# A helical minibinder against a bacterial plasmid stabilization protein

A lysine stands among the hydrophobic side chains on one helical face of the target, a bacterial plasmid stabilization protein. It offers a partner two kinds of chemistry: a hydrocarbon stem to pack against and a charged tip for hydrogen bonds or salt bridges. All structures and binding outcomes described here come from a predictive model, not from measurement.

Target sequence: MKIIILAVAEQELAEAILYYNSECPGLGYELALETKESLVRINSFPDAWPPFSRTTRRCLVNRFPYGILYRKNEDEIIVYGIMHLKRNPENWSKRLKEYLSERKD

Starting binder sequence: SPAKEAIKFILNSKDKKNHNIVIFKRLLLVRIKVFEVEMKNAGSGKEKKEIRKKFDKFLDKFGKDFIKTMAAAEAAAAQ

The 79-residue binder meets this lysine, Lys36, with Phe24 and Leu27 of its second helix and Asp65 of its third. The second helix supplies most of the interface, running from target Ile3 and Asn43 at one end to Leu18 and Asn21 at the other. Each variant is made from, and compared with, the best design so far, called the reference.

## Val34Ile

This mutation is expected to reduce affinity sharply. In the reference, binder Val34 nestles against target Ala14, Ile17 and Leu18; with isoleucine, the model cannot place the binder reliably. Both side chains are hydrophobic and branch at the β-carbon, so the likely difficulty is that this patch has no room for the extra carbon. Valine stays.

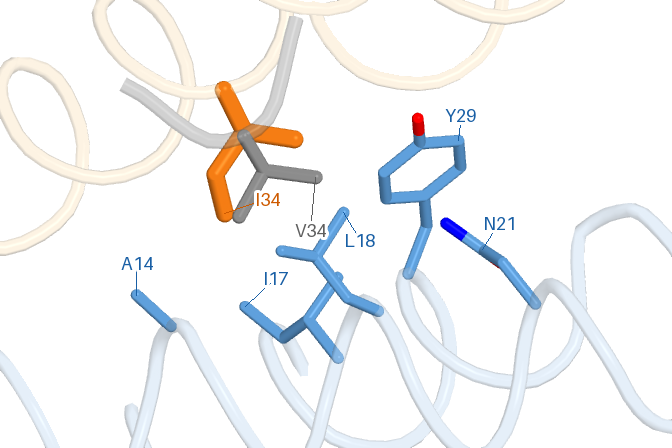
Val34Ile near target Ala14, Ile17, Leu18, Asn21 and Tyr29, with the old side chain gray, the new one orange and the target's residues blue. Here and below, any dashes link polar atoms that lie close in one sampled model; the description keeps to bonds found in a majority of the models.

## Val30Ala and Val37Asn

By the model, this variant is far less likely to bind, and it is set aside. Binder Val30 ordinarily touches target Glu10, Leu13 and Ala14, while Val37 covers target Leu18. Alanine shortens one hydrophobic side chain and asparagine makes the other polar. Either could explain why no dependable complex emerges.

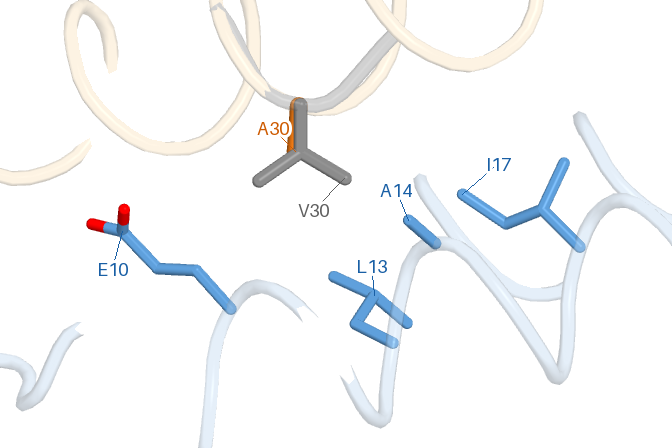
Val30Ala, overlaid on the reference pose, with target Glu10, Leu13, Ala14 and Ile17.

## Lys16Arg and Ile23His

The pair is computed to be strongly unfavorable, leaving the binding mode undefined. In the reference, binder Lys16 lies in a loop and only grazes target Lys2, whereas Ile23 sits among target Ile3, Leu39 and Val40. A polar ring in that aliphatic cluster is the more plausible cause, although the mutations are not separated. Neither is kept.

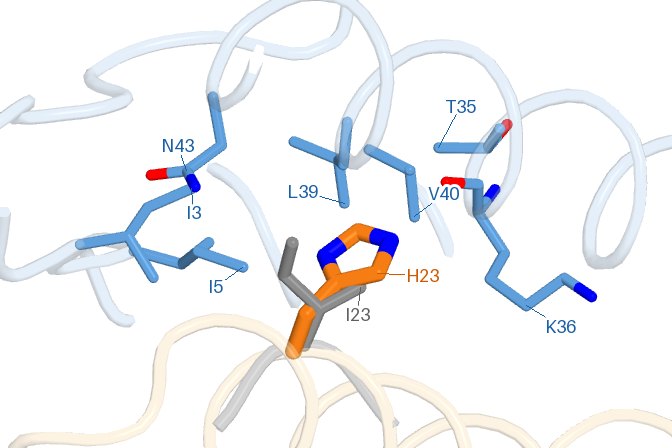
Ile23His, superimposed on the reference pose, among target residues including Ile3, Leu39 and Val40.

## His19Gln and Val30Arg

A large loss of affinity is predicted, with no credible docking, so the reference stands. Binder His19 rests against target Asn43 and hydrogen-bonds to it, a role glutamine could in principle share. Arginine at binder position 30 is more drastic: target Glu10 offers an opposite charge, but the space valine fills beside Leu13 and Ala14 probably cannot take so long and polar a group.

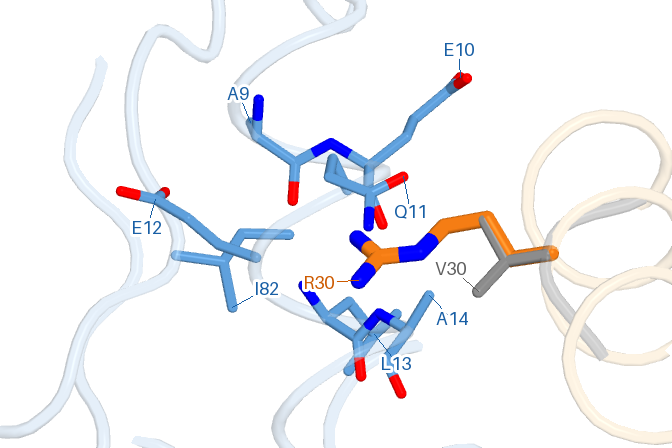
Val30Arg, laid onto the reference pose, with nearby target residues including Glu10, Leu13 and Ala14.

## Ile23Gln

Glutamine alone makes binding much less likely, by the model, and is rejected. The packing of binder Ile23 against target Ile3, Leu39 and Val40 gives way to an uncertain arrangement. An amide buried here would presumably surrender its water without finding hydrogen-bond partners among these side chains.

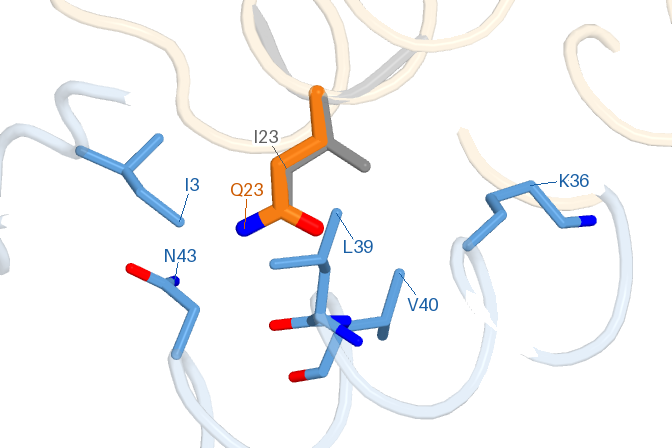
Ile23Gln, overlaid on the reference pose, with target Ile3, Lys36, Leu39, Val40 and Asn43.

## Ile23Leu

This exchange is expected to reduce affinity severely, and the model settles on no trustworthy complex. Leucine matches isoleucine in size and closely in hydrophobicity, but branches one carbon farther from the backbone. The cluster of target Ile3, Leu39 and Val40 therefore seems to discriminate by shape as well as polarity. The binder keeps Ile23.

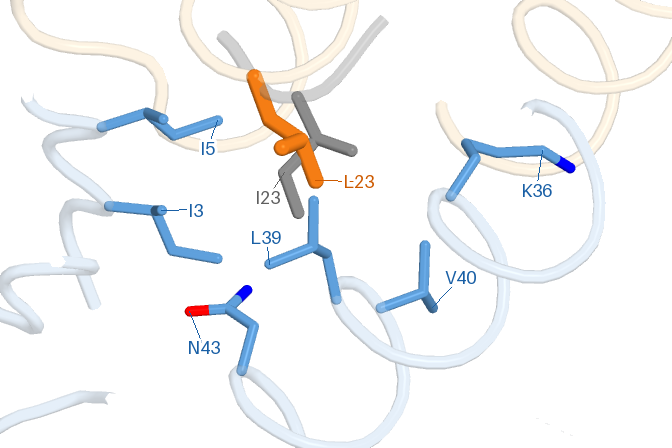
Ile23Leu beside target Ile3, Ile5, Lys36, Leu39, Val40 and Asn43.

## Ile23Val and Phe24Asp

Together these mutations are computed to be unfavorable, though the binder still docks. Its Val23 retains target Ile3 and Leu39 but no longer reaches Val40. Asp24 lies against target Lys36, as phenylalanine does, and adds a salt bridge, while binder Asp65 loses its own bridge to that lysine.

Elsewhere, binder Phe62 gains contact with Lys36, but Val22 leaves target Ile3 and Arg26 stops packing against target Glu10. The variant appears to trade one ion pair for another while thinning the packing around position 23. It is not carried forward.

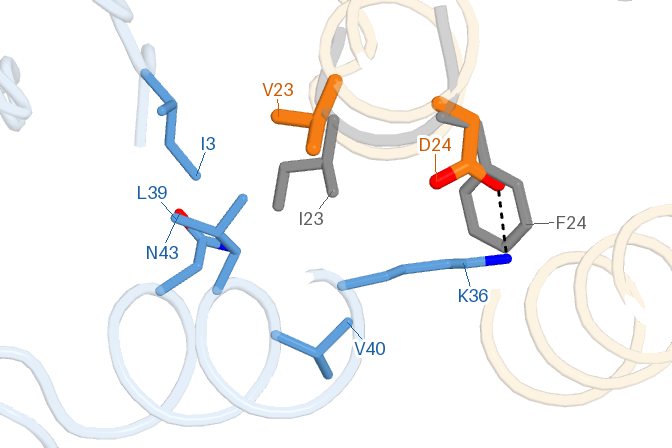
Ile23Val and Phe24Asp with target Ile3, Lys36, Leu39, Val40 and Asn43.

## Ile23Arg and Glu38Asp

Predicted affinity falls steeply, and both mutations are dropped. Arginine would bring a charge to target Ile3, Leu39 and Val40, and the shorter aspartate might miss the hydrogen bond that binder Glu38 makes with target Asn21. There is no reliable structure to inspect, but the earlier results at position 23 suggest that arginine could suffice.

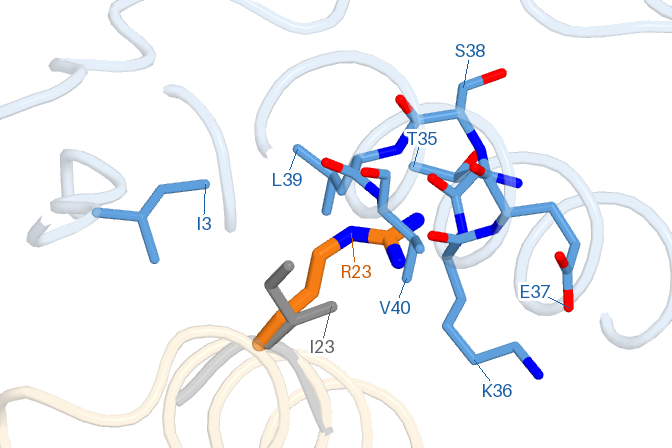
Ile23Arg, placed on the reference pose, among target residues including Ile3, Lys36, Leu39 and Val40.

## Asp65Val

The model finds this variant far less likely to bind and gives it no firm orientation. In the reference, binder Asp65 forms a salt bridge with target Lys36 while lying near the like-charged Glu37. Valine removes attraction and repulsion alike, so the attraction may matter more, though valine's modest helix propensity could also contribute. Aspartate remains.

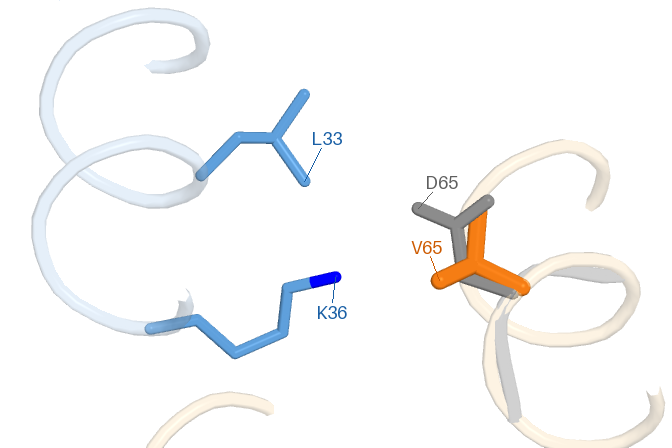
Asp65Val, overlaid on the reference pose, with target Leu33 and Lys36.

## His19Pro and Phe24Tyr

This pair is expected to enhance affinity greatly, and the variant becomes the reference. Binder Pro19 gives up histidine's hydrogen bond to target Asn43, but still packs there and also reaches target Ile3. Tyr24 preserves the ring contact with target Lys36 and adds a hydrogen bond to it.

Proline is often well accommodated near the start of a helix, as here, and may stiffen the backbone while presenting a nonpolar surface. Tyrosine can complement both the stem and the tip of a lysine. This comparison cannot divide the credit between them.

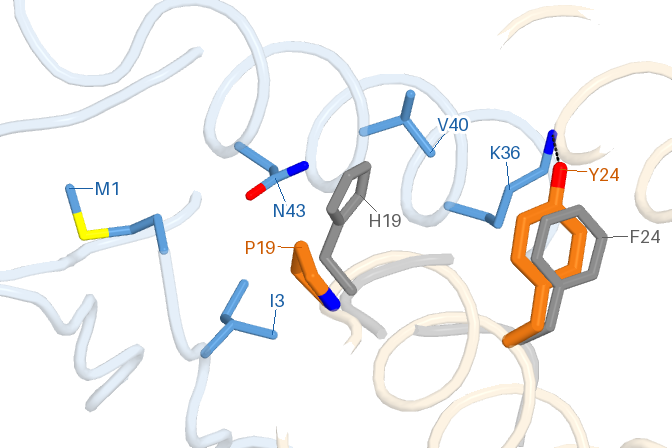
His19Pro and Phe24Tyr with target Met1, Ile3, Lys36, Val40 and Asn43.

## Arg31Ala

The truncation is computed to be favorable and joins Pro19 and Tyr24 in the reference. Before the change, binder Arg31 lies against target Tyr29 and hydrogen-bonds to it; alanine scarcely reaches the ring. Binder Phe55 now packs against Tyr29, while Glu38 loses a hydrogen bond to that tyrosine and settles against target Asn21. Removing a long, flexible side chain apparently lets its neighbors fit better, even at the cost of hydrogen bonds.

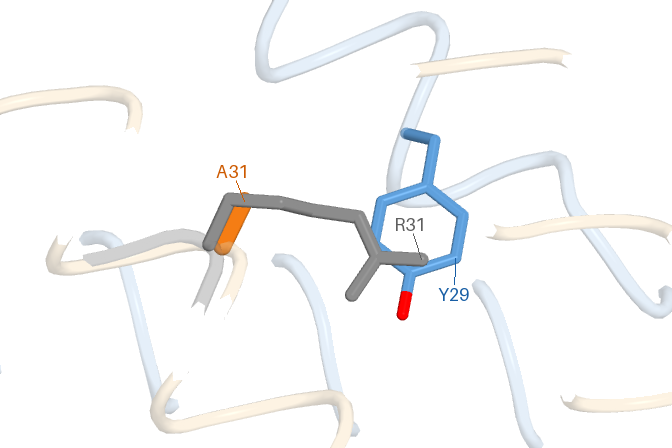
Arg31Ala beside target Tyr29.

## Glu50Arg

Reversing this charge leaves predicted affinity essentially unchanged. Either side chain, projecting from the binder's third helix, touches Pro25 in a target loop. Such a contact probably uses the methylene groups that both possess, making the terminal charge unimportant. The reference retains Glu50.

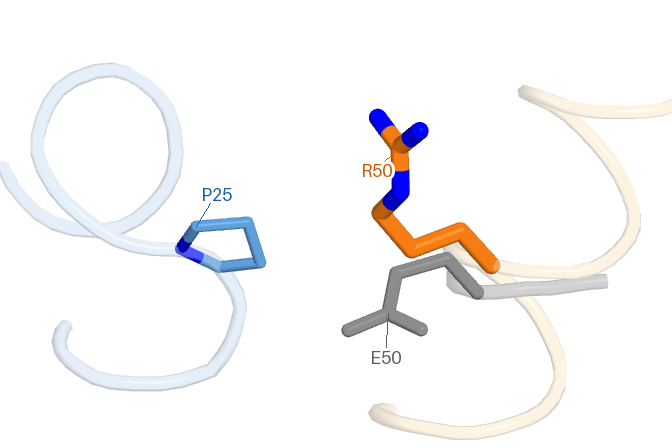
Glu50Arg beside target Pro25.

## Ile23Phe and Phe55Leu

By the model, this variant is less likely to bind, and it is not adopted. Binder Phe23 contacts target Lys36 and Leu39, giving up isoleucine's contacts with Ile3 and Val40. Binder Pro19 also parts from target Ile3 and Asn43, and Val22 from Ile3, as though the bulky ring lifts that end of the helix. Leu55 maintains the contact with target Tyr29, so suspicion falls mainly, without proof, on position 23.

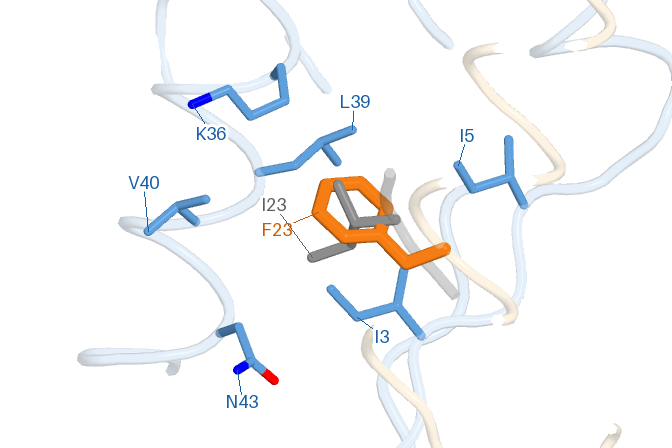
Ile23Phe with target Ile3, Ile5, Lys36, Leu39, Val40 and Asn43.

## Glu38Phe

The mutation is computed to be roughly neutral. Like glutamate, binder Phe38 lies against target Leu18 and Asn21; it forfeits the hydrogen bond to Asn21 and extends to Ser22. Meanwhile, binder Lys54 loses contact with target Tyr29. The gains and losses seem to cancel, and Glu38 stays.

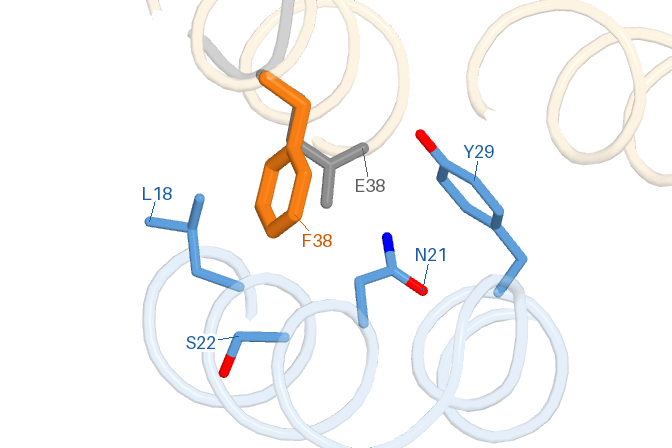
Glu38Phe with target Leu18, Asn21, Ser22 and Tyr29.

## Asn20Tyr and Tyr24Phe

Binding is about as likely as before, by the model, so the reference holds. Binder Asn20 only brushes target Val40 and Asn43, whereas Tyr20 packs against both and hydrogen-bonds to Asn43 and Ser44. Phe24 keeps its contact with target Lys36 but loses the hydrogen bond, and binder Asp65 gains packing there. A gain at position 20 may offset a loss at 24, or both changes may matter little.

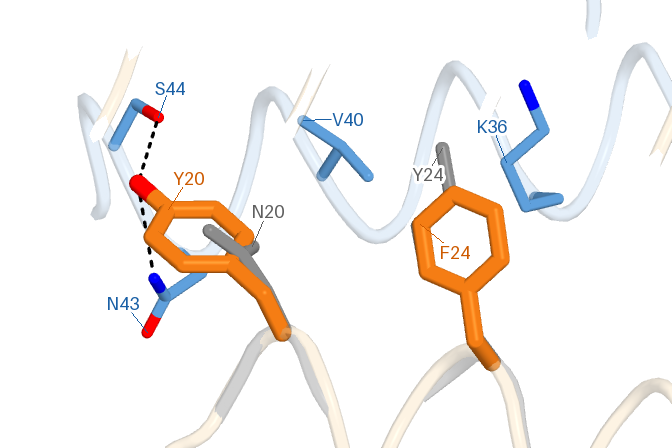
Asn20Tyr and Tyr24Phe with target Lys36, Val40, Asn43 and Ser44.

## Lys17Tyr and Phe55Gly

No appreciable change in affinity is expected, and neither mutation is retained. In the binder's loop, Lys17 skims target Met1 and Tyr17 finds no lasting partner. Gly55 gives up nearly all of phenylalanine's contact with target Tyr29, and binder Phe62 leaves target Leu33. The contacts do not explain why these losses are tolerated.

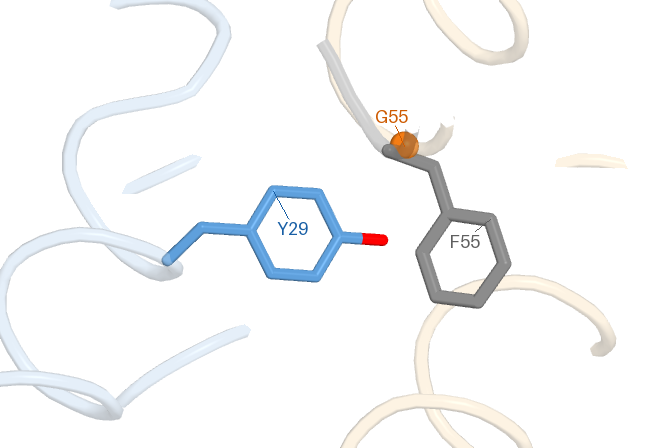
Phe55Gly beside target Tyr29.

## The resulting design and what the site asks for

The best design overall carries His19Pro, Phe24Tyr and Arg31Ala, and the model rates it far more likely to bind than the start, with a confidently predicted interface.

Final binder sequence: SPAKEAIKFILNSKDKKNPNIVIYKRLLLVAIKVFEVEMKNAGSGKEKKEIRKKFDKFLDKFGKDFIKTMAAAEAAAAQ

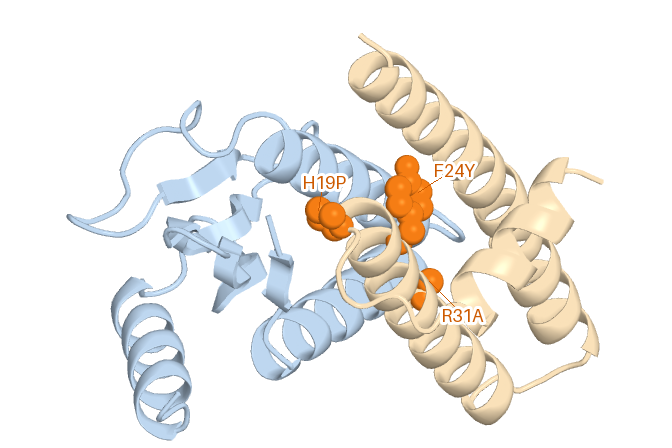
The whole final complex, with the target pale blue, the binder pale orange and the side chains that differ from the start as orange spheres.

The predictions favor a closely fitted hydrophobic ridge on the binder's second helix: isoleucine at 23 against target Ile3, Leu39 and Val40, and valines at 30 and 34 against the stretch from target Glu10 to Leu18. Binder Leu27 and Val37 complete the ridge, and Arg26 pairs with target Glu10, though none of these three is varied alone. Around target Lys36, the preferred binder arrangement is a carboxylate at 65 and an aromatic ring at 24, with Tyr24 and Pro19 favored as a pair. Beside target Tyr29, a small alanine at binder position 31 does better than arginine.

Binder positions 38 and 50 accept very different side chains, as do 17, 20 and 55 in paired mutations. The changes to avoid, by the model, are polar or charged groups in the ridge, loss of the carboxylate at 65, and altered size or branching at 23 and 34, where even a conservative substitution is predicted to be very costly.